# Side-chain choices in a minibinder for PolC-type DNA polymerase III

The target is bacterial PolC-type DNA polymerase III.

Target sequence: MKTESFTEGFRFFRYFCPMKNFAAIDFETANRERTSVCSVGLVVVRDGAVVDTAYRLIHPRPDYYSRFCTLVHGMTAADTADAPDFPDVWAGIAPLIADLPLVAHNSPFDEGCLRACFRLFGMPWPDYRFYCTCRASRRVFGKQLPNHRLQTVSEACGFRLDNHHHALADAEACAHIALKIL

Starting binder sequence: NEEYLREVREILEEHRLMLAQNAKDAAEDFARHPEGEEESEATYQEDTEEIREQLAIMLQQAKEKNERRQQ

Folding the sequences together gives this model.
């Protein structure tokens, strides 16, 4: 943030202008490779309110589901056998993002997945800006939380995350966290 | 018994590969965003612990599956 800050009263004004325009995104992966995205969830927030959501299945590359990933999200190859490849899916997602910053819980993971997919398919990188709710949680809550995993932080922010490891449900939790602490 | 041992070996090998990938990914993420080193290290440690928790679950499931086969 800038070095010059407002007075205490204007510090409150800065706090009332948190990030209110963003797209929260979450990927699930089929295996340990970051190119293996198999679903994406997106929650679009404008002026502090959710205005759109999207959930899409993606044909993972490579098309292989590890035991560990299936344990996490319950998806198998049958679920994505007929899903489009990443570029076709992203053609529908990108317009919803428009020029909004992206928000993810542990954004290096989601940024890494997105970059890996863009590289795999030869897509020009549009310089998305990523902000991380996990990093924000470490600054806001610190050692008051036992960890800064999505479920833990979501509960601390008062959002009930019932379907953890579903990409849209996780993106929804991430959006609500962002509205509270970003 | 032979099927069980094969499954355990596969789970342990997948775990080893996941840890190696996690370390590789953490290094790449840090190279891209060096300004967040402390937070990146803390996240790496949390991710490593989560992978260990997942291993424990998978090994327990494999054990229970094997016990059912022996009835």
């Amino acid at each position: 943030m800038k070095t010059e800050s407002f007075t205490e009263g204007f510090r409150f004004f800065r706090y009332f202008c948190p990030m209110k325009n963003f797209a929260a995104i979450d990927f699930e992966t089929a295996n340990r490779e970051r190119t293996s995205v198999c679903s994406v969830g997106l929650v679009v927030v404008r002026d502090g309110a959710v205005v759109d959501t999207a959930y899409r299945l993606i044909h993972p590359r490579p098309d292989y589901y590890s035991r560990f990933c299936t344990l996490v999200h319950g998806m198998t190859a049958a679920d994505t056998a007929d899903a489009p490849d990443f570029p076709d899916v992203w053609a529908g997602i990108a317009p919803l993002i428009a020029d909004l910053p992206l928000v993810a819980h542990n954004s290096p993971f989601d940024e890494g997945c997105l970059r890996a997919c863009f590289r795999l398919f030869g897509m020009p990188w549009p310089d998305y800006r990523f902000y991380c709710t996990c990093r924000a949680s470490r600054r806001v809550f610190g050692k008051q939380l036992p960890n800064h995993r999505l479920q833990t932080v979501s509960e601390a922010c008062g959002f009930r995350l019932d379907n953890h490891h579903h990409a849209l449900a996780d993106a929804e939790a991430c959006a609500h966290i962002a509205l509270k602490i970003l | 018994n032979e099927e069980y041992l094969r499954e355990v070996r596969e789970i342990l090998e997948e775990h080893r590969l996941m840890l190696a990938q996690n370390a590789k990914d953490a290094a790449e993420d840090f190279a891209r965003h060096p300004e967040g080193e402390e937070e990146s290290e803390a996240t790496y440690q949390e991710d490593t612990e989560e992978i260990r928790e997942q291993l424990a679950i998978m090994l327990q499931q494999a054990k229970e599956k094997n016990e059912r086969r022996q009835q």

All structures and binding outcomes here are computational predictions, and none has been measured.

## The loop and the start of helix 2

The first candidate carries A42D, in helix 2 of the binder, and is predicted to destabilize the complex greatly. A42 rests against target R138, whereas with aspartate the binder cannot be placed reliably. An acid beside an arginine looks attractive, but the site may have room for little more than a methyl group. The starting design remains the parent sequence, on which the next mutation is made.

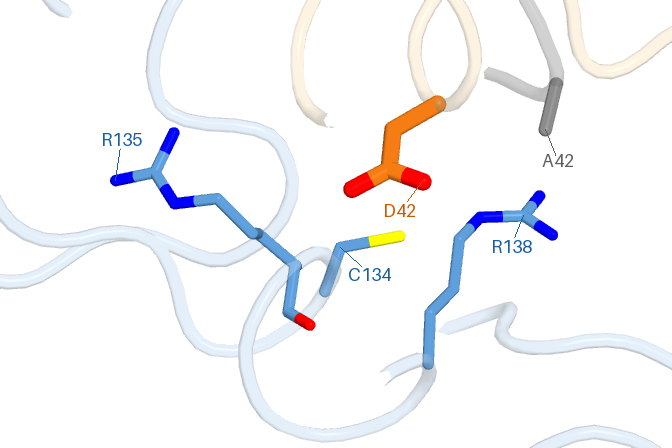
Binder mutation A42D, with the old side chain in gray, the new one in orange, and target C134, R135 and R138 in blue. Throughout, dashed lines are the polar contacts of just the one model drawn; the text follows the consensus of the predictions, so the two can differ.

G36S, in the binder's loop, leaves predicted stability about the same. Glycine only grazes target R135, while serine forms a hydrogen bond to it, and binder E14 gains polar contacts with target R67. Exposed hydrogen bonds compete with water, which may be why these add so little. The mutation is not kept.

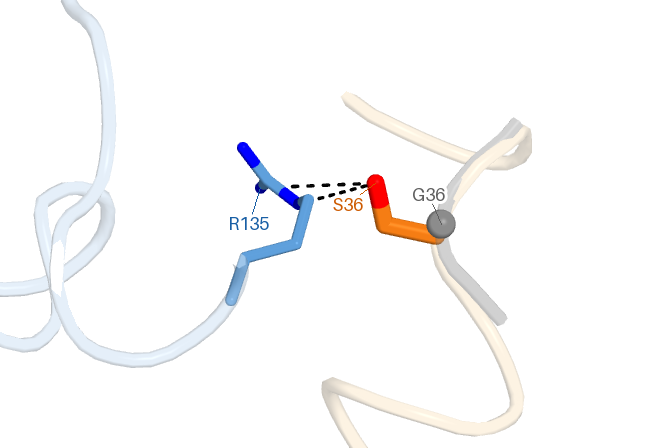
Binder mutation G36S beside target R135.

With A42L, a large destabilization is predicted. Replacing the alanine that lies against target R138 again leaves no dependable model of the complex. Since an acidic and a hydrophobic residue fare alike, size is a likelier cause than charge.

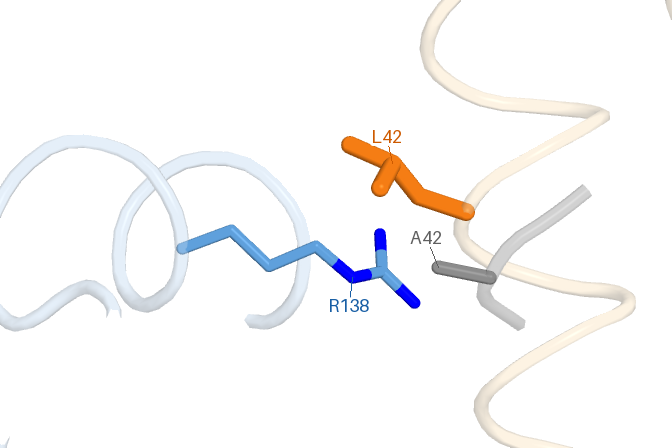
Binder mutation A42L beside target R138.

## Helix 1

I11E is predicted to destabilize the complex severely. Binder I11 lies against the ring of target F68. Glutamate instead forms a salt bridge with target R67, while binder E10 loses its own bridge to that arginine and binder E14 loses contact with target S66 and F68. The candidate appears to give up hydrophobic contact merely to exchange one ion pair for another.

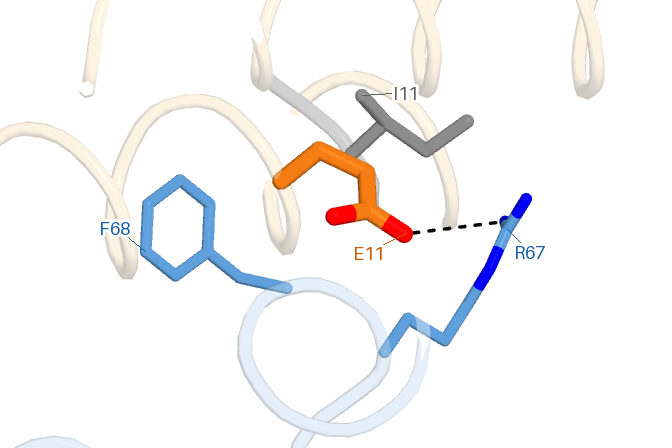
Binder mutation I11E with target R67 and F68.

Farther along the helix, D29Y is also expected to destabilize the complex. Both side chains touch target P108, so the ring finds no new partner. In helix 2, binder E39 loses contacts with target R138 and R139, and binder T43 loses its hydrogen bond to R138. The extra bulk may disturb how the neighboring helix sits.

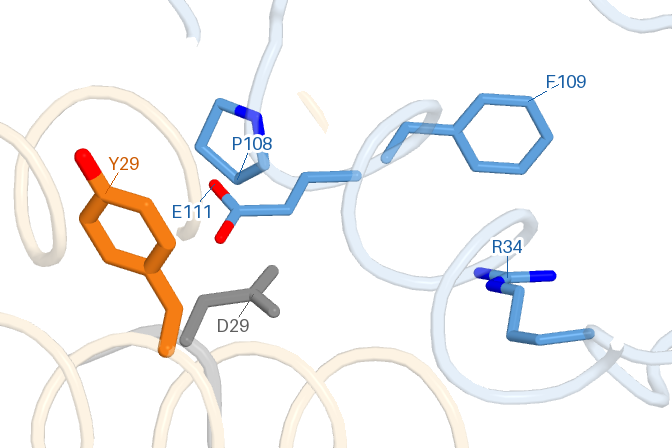
Binder mutation D29Y with target R34, P108, F109 and E111.

The H15K candidate is predicted to form a far less stable complex. Binder H15 contacts target F68, and with lysine no convincing bound arrangement emerges. A flexible, charged chain is probably a poor substitute for a flat ring against phenylalanine. The parent sequence is still the starting design.

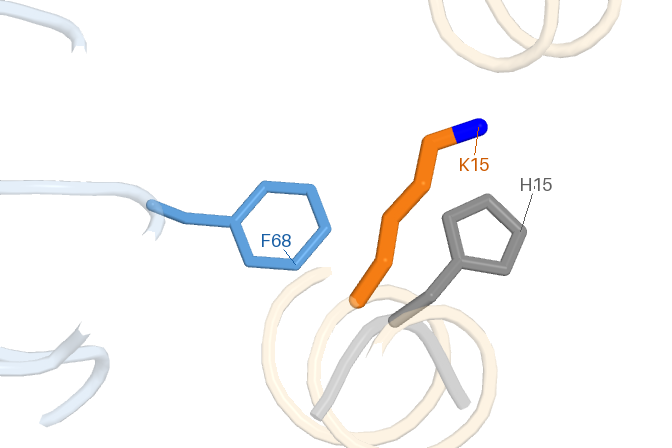
Binder mutation H15K, laid onto the parent's pose, beside target F68.

## Around target R135 and R138

G36F is predicted to stabilize the complex. Where glycine hardly reaches target R135, phenylalanine lies against it. Arginine offers a flat guanidinium group and a hydrocarbon stem, both suitable partners for an aromatic ring, and this contact plausibly accounts for the gain. The candidate becomes the parent sequence.

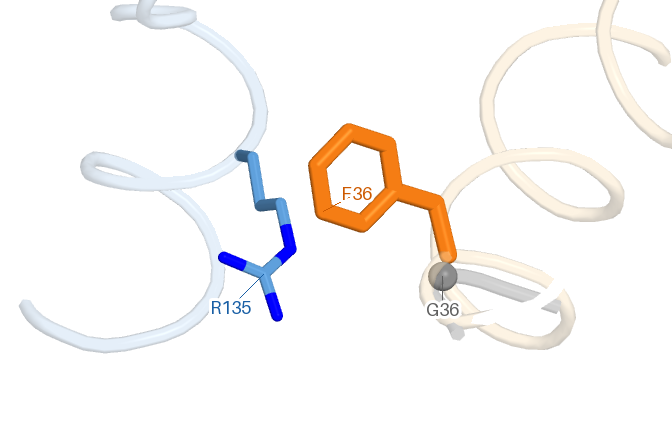
Binder mutation G36F beside target R135.

Adding S40D, early in helix 2, stabilizes the modelled complex further. Serine has no consistent target partner, but aspartate forms a salt bridge with target R135, taking over from binder E39. Binder T43 also gains contact with target C134, and binder D47 a hydrogen bond to target N106. A well-placed charge seems to help seat this stretch of helix, and D40 joins F36 in the parent sequence.

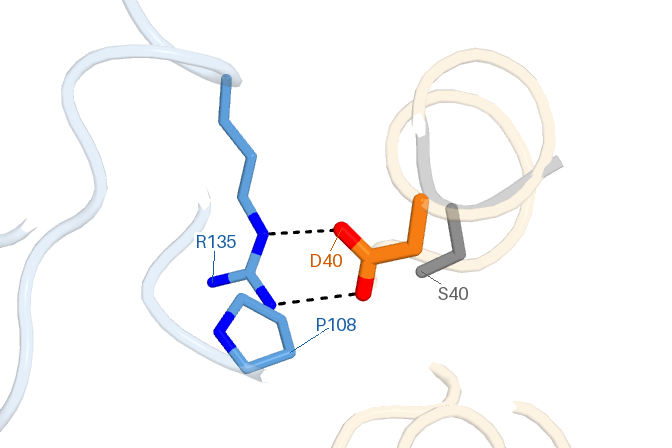
Binder mutation S40D with target P108 and R135.

F36Y is predicted to destabilize the complex sharply. Tyrosine lies against target R135 just as phenylalanine does, so the local contacts do not explain the result. Helix 1 does change: binder D25 no longer nestles against target R34, and binder D29 approaches the like-charged target E111. The added hydroxyl may alter the overall fit, and the parent sequence keeps F36.

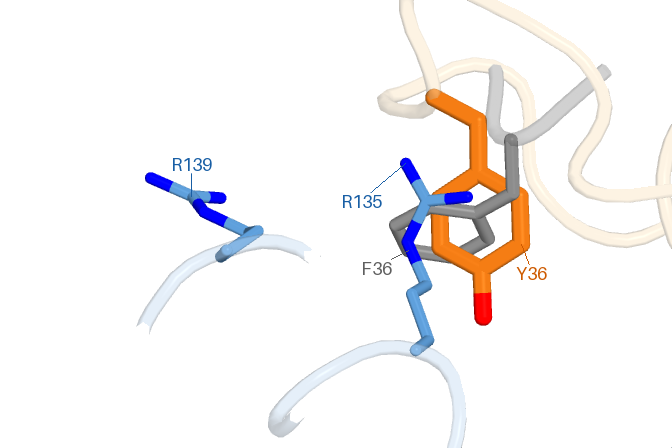
Binder mutation F36Y with target R135 and R139.

The next candidate combines A42E and E46L, and the pair is predicted to be strongly destabilizing. In the parent sequence, A42 touches target R138, while E46 forms a salt bridge to that arginine, contacts target N147 and accepts a hydrogen bond from the backbone of target H148. Neither new residue holds a lasting contact. Leucine cannot reproduce glutamate's polar bonds, but the loss cannot be assigned to either mutation alone.

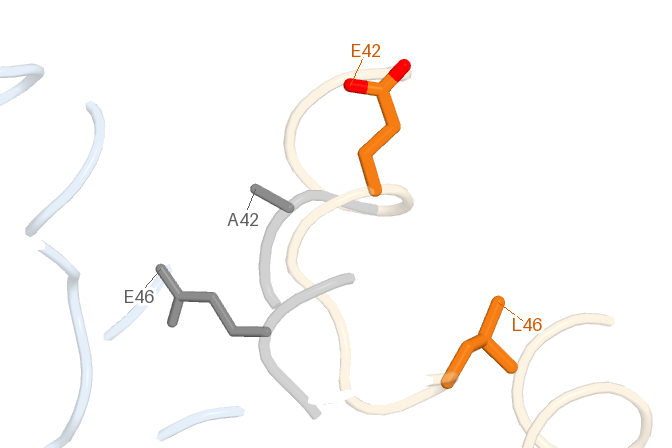
Binder mutations A42E and E46L, with the old binder laid onto the new pose and no target residue near enough to draw.

Together, F36H and M58L are predicted to stabilize the complex. Histidine keeps a ring against target R135, and leucine, far along helix 2, keeps methionine's contacts with target R67, F68 and L71. Binder I11 now also reaches target R67 and binder I51 reaches target F68, although binder A42 draws away from target R138. Closer hydrophobic packing may contribute, but neither mutation can be credited separately. Both enter the parent sequence.

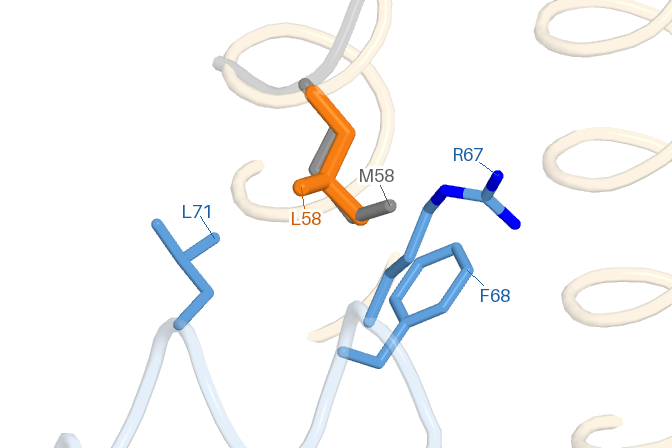
Binder mutation M58L with target R67, F68 and L71.

Restoring glycine with H36G destabilizes the predicted complex. The ring's contact with target R135 gives way to glancing contacts with R135 and R139, and new hydrogen bonds from binder E14 and E35 do not compensate. Histidine is therefore favored over glycine and stays, although this comparison does not rank it against phenylalanine.

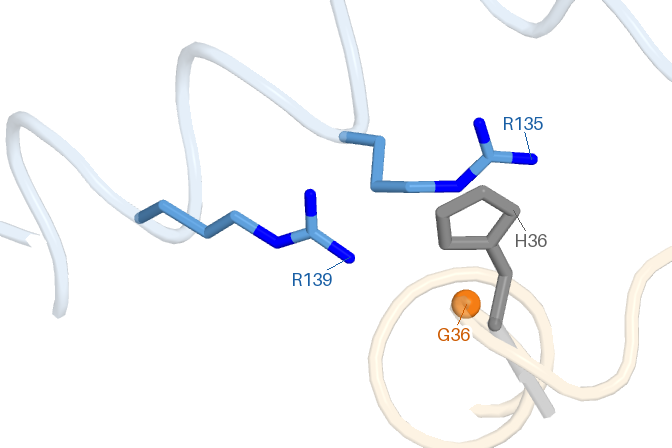
Binder mutation H36G with target R135 and R139.

## The polar surface of helix 2 and the loop

A candidate with both T43V and E46D is predicted to destabilize the complex greatly. Valine touches target C134 and R138 but lacks the hydroxyl through which threonine bonds to R138. Aspartate, one carbon shorter than glutamate, loses the contacts with target R138, N147 and H148 and only brushes R149. The binder also shifts on the target. These conservative mutations apparently break a polar network that depends on exact geometry, though their separate effects are unknown.

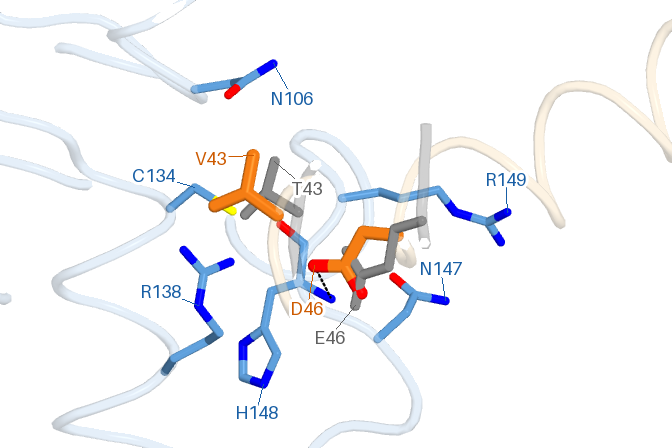
Binder mutations T43V and E46D with target N106, C134, R138, N147, H148 and R149.

D47Y makes little difference to predicted stability. The hydrogen bond from binder D47 to target N106 disappears, and tyrosine finds no regular partner. That bond thus seems dispensable, even though it first appeared alongside the favorable S40D. The parent sequence is unchanged.

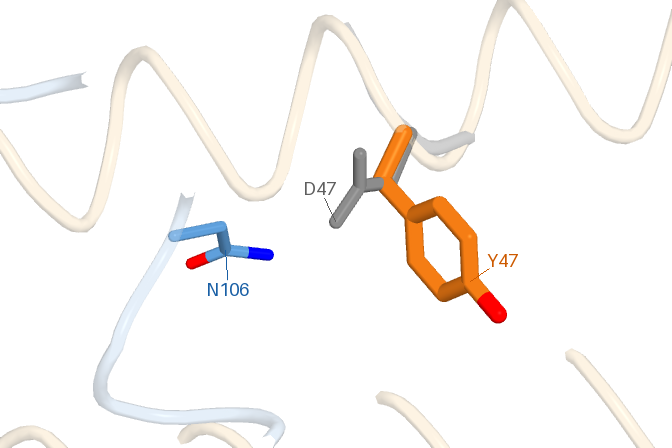
Binder mutation D47Y beside target N106.

In the loop, H33N is likewise predicted to be neutral. Histidine forms a hydrogen bond with target E111, whereas asparagine only skims target E111 and R135. This bond also appears to contribute little, and the mutation is not carried forward.

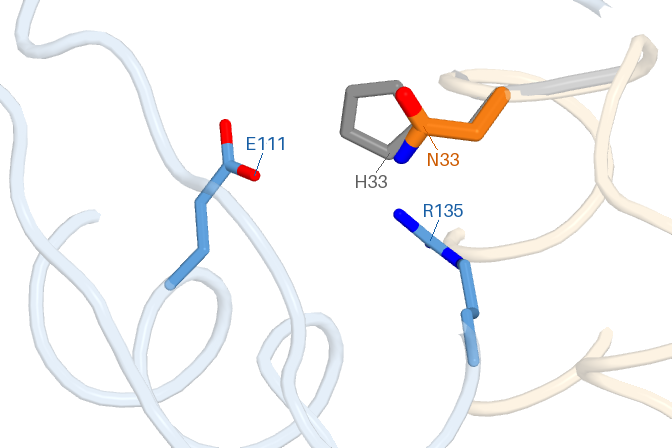
Binder mutation H33N with target E111 and R135.

On its own, A42E is predicted to destabilize the complex. Alanine now scarcely meets target R138, and glutamate both lies against it and forms a salt bridge. However, binder D29 loses its bridge to target R34 and comes close to the acidic target E111. As with aspartate and leucine, a larger residue at position 42 seems to compromise the wider fit, so alanine stays.

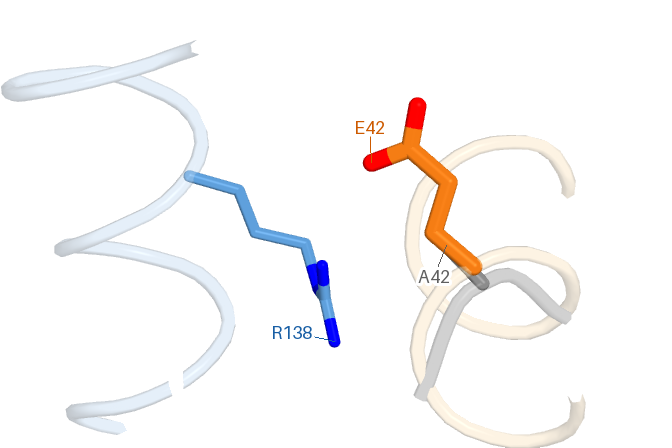
Binder mutation A42E beside target R138.

## Around target F68 and R32

L55K, in helix 2, is expected to destabilize the complex. Lysine still touches target F68, as leucine does, but binder D25 and D29 lose contacts with target R34. Lysine's hydrocarbon stem can mimic leucine, yet its charged tip is probably costly in a hydrophobic cluster. Leucine is retained.

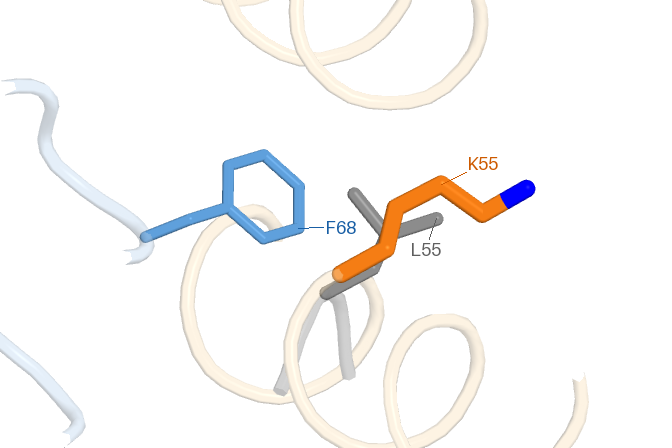
Binder mutation L55K beside target F68.

L17D, in helix 1, is predicted neither to stabilize nor to destabilize the complex appreciably. Both residues rest against target R32, and aspartate forms no salt bridge with it. This position apparently has no strong need for a hydrophobic side chain. The parent sequence keeps L17.

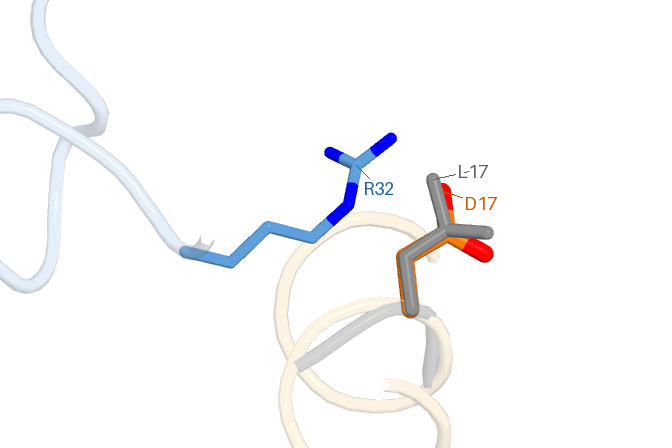
Binder mutation L17D beside target R32.

## What the target wants from a binder

The best design is the candidate made with F36H and M58L. It differs from the starting sequence by G36H, S40D and M58L, and is predicted to form a far more stable complex.

Final binder sequence: NEEYLREVREILEEHRLMLAQNAKDAAEDFARHPEHEEEDEATYQEDTEEIREQLAILLQQAKEKNERRQQ

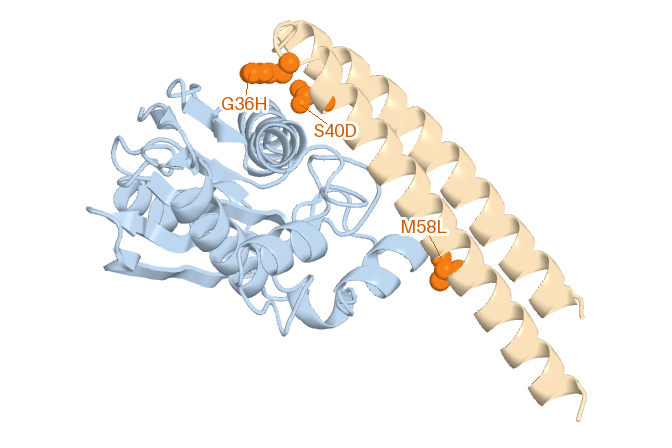
The final complex, with the target in pale blue, the binder in pale orange and the side chains that differ from the start as orange spheres.

The predictions favor a largely hydrophobic cluster around target F68 and L71, supplied by binder I11, H15, M18, I51, Q54, L55, I57 and L58. The charged replacements tried at positions 11, 15 and 55 are all disfavored, even when they preserve a contact or create a salt bridge.

Along target R135, R138, R139 and R149, the predictions favor acidic and polar residues with the proper reach. Binder D40 pairs with R135, and binder E39, E46 and E53 form further salt bridges. Binder T43 and E46 are best left intact, although they are tested only in double mutations. Position 42 favors a small alanine over every larger residue tried, acids included.

At loop position 36, the predictions favor phenylalanine or histidine against target R135 over glycine, but tyrosine is to be avoided, so a ring alone is not sufficient. Position 29, near target R34 and P108, also favors aspartate over tyrosine. Positions 17, 33 and 47 tolerate the replacements tried and appear to be the safest places to vary the binder.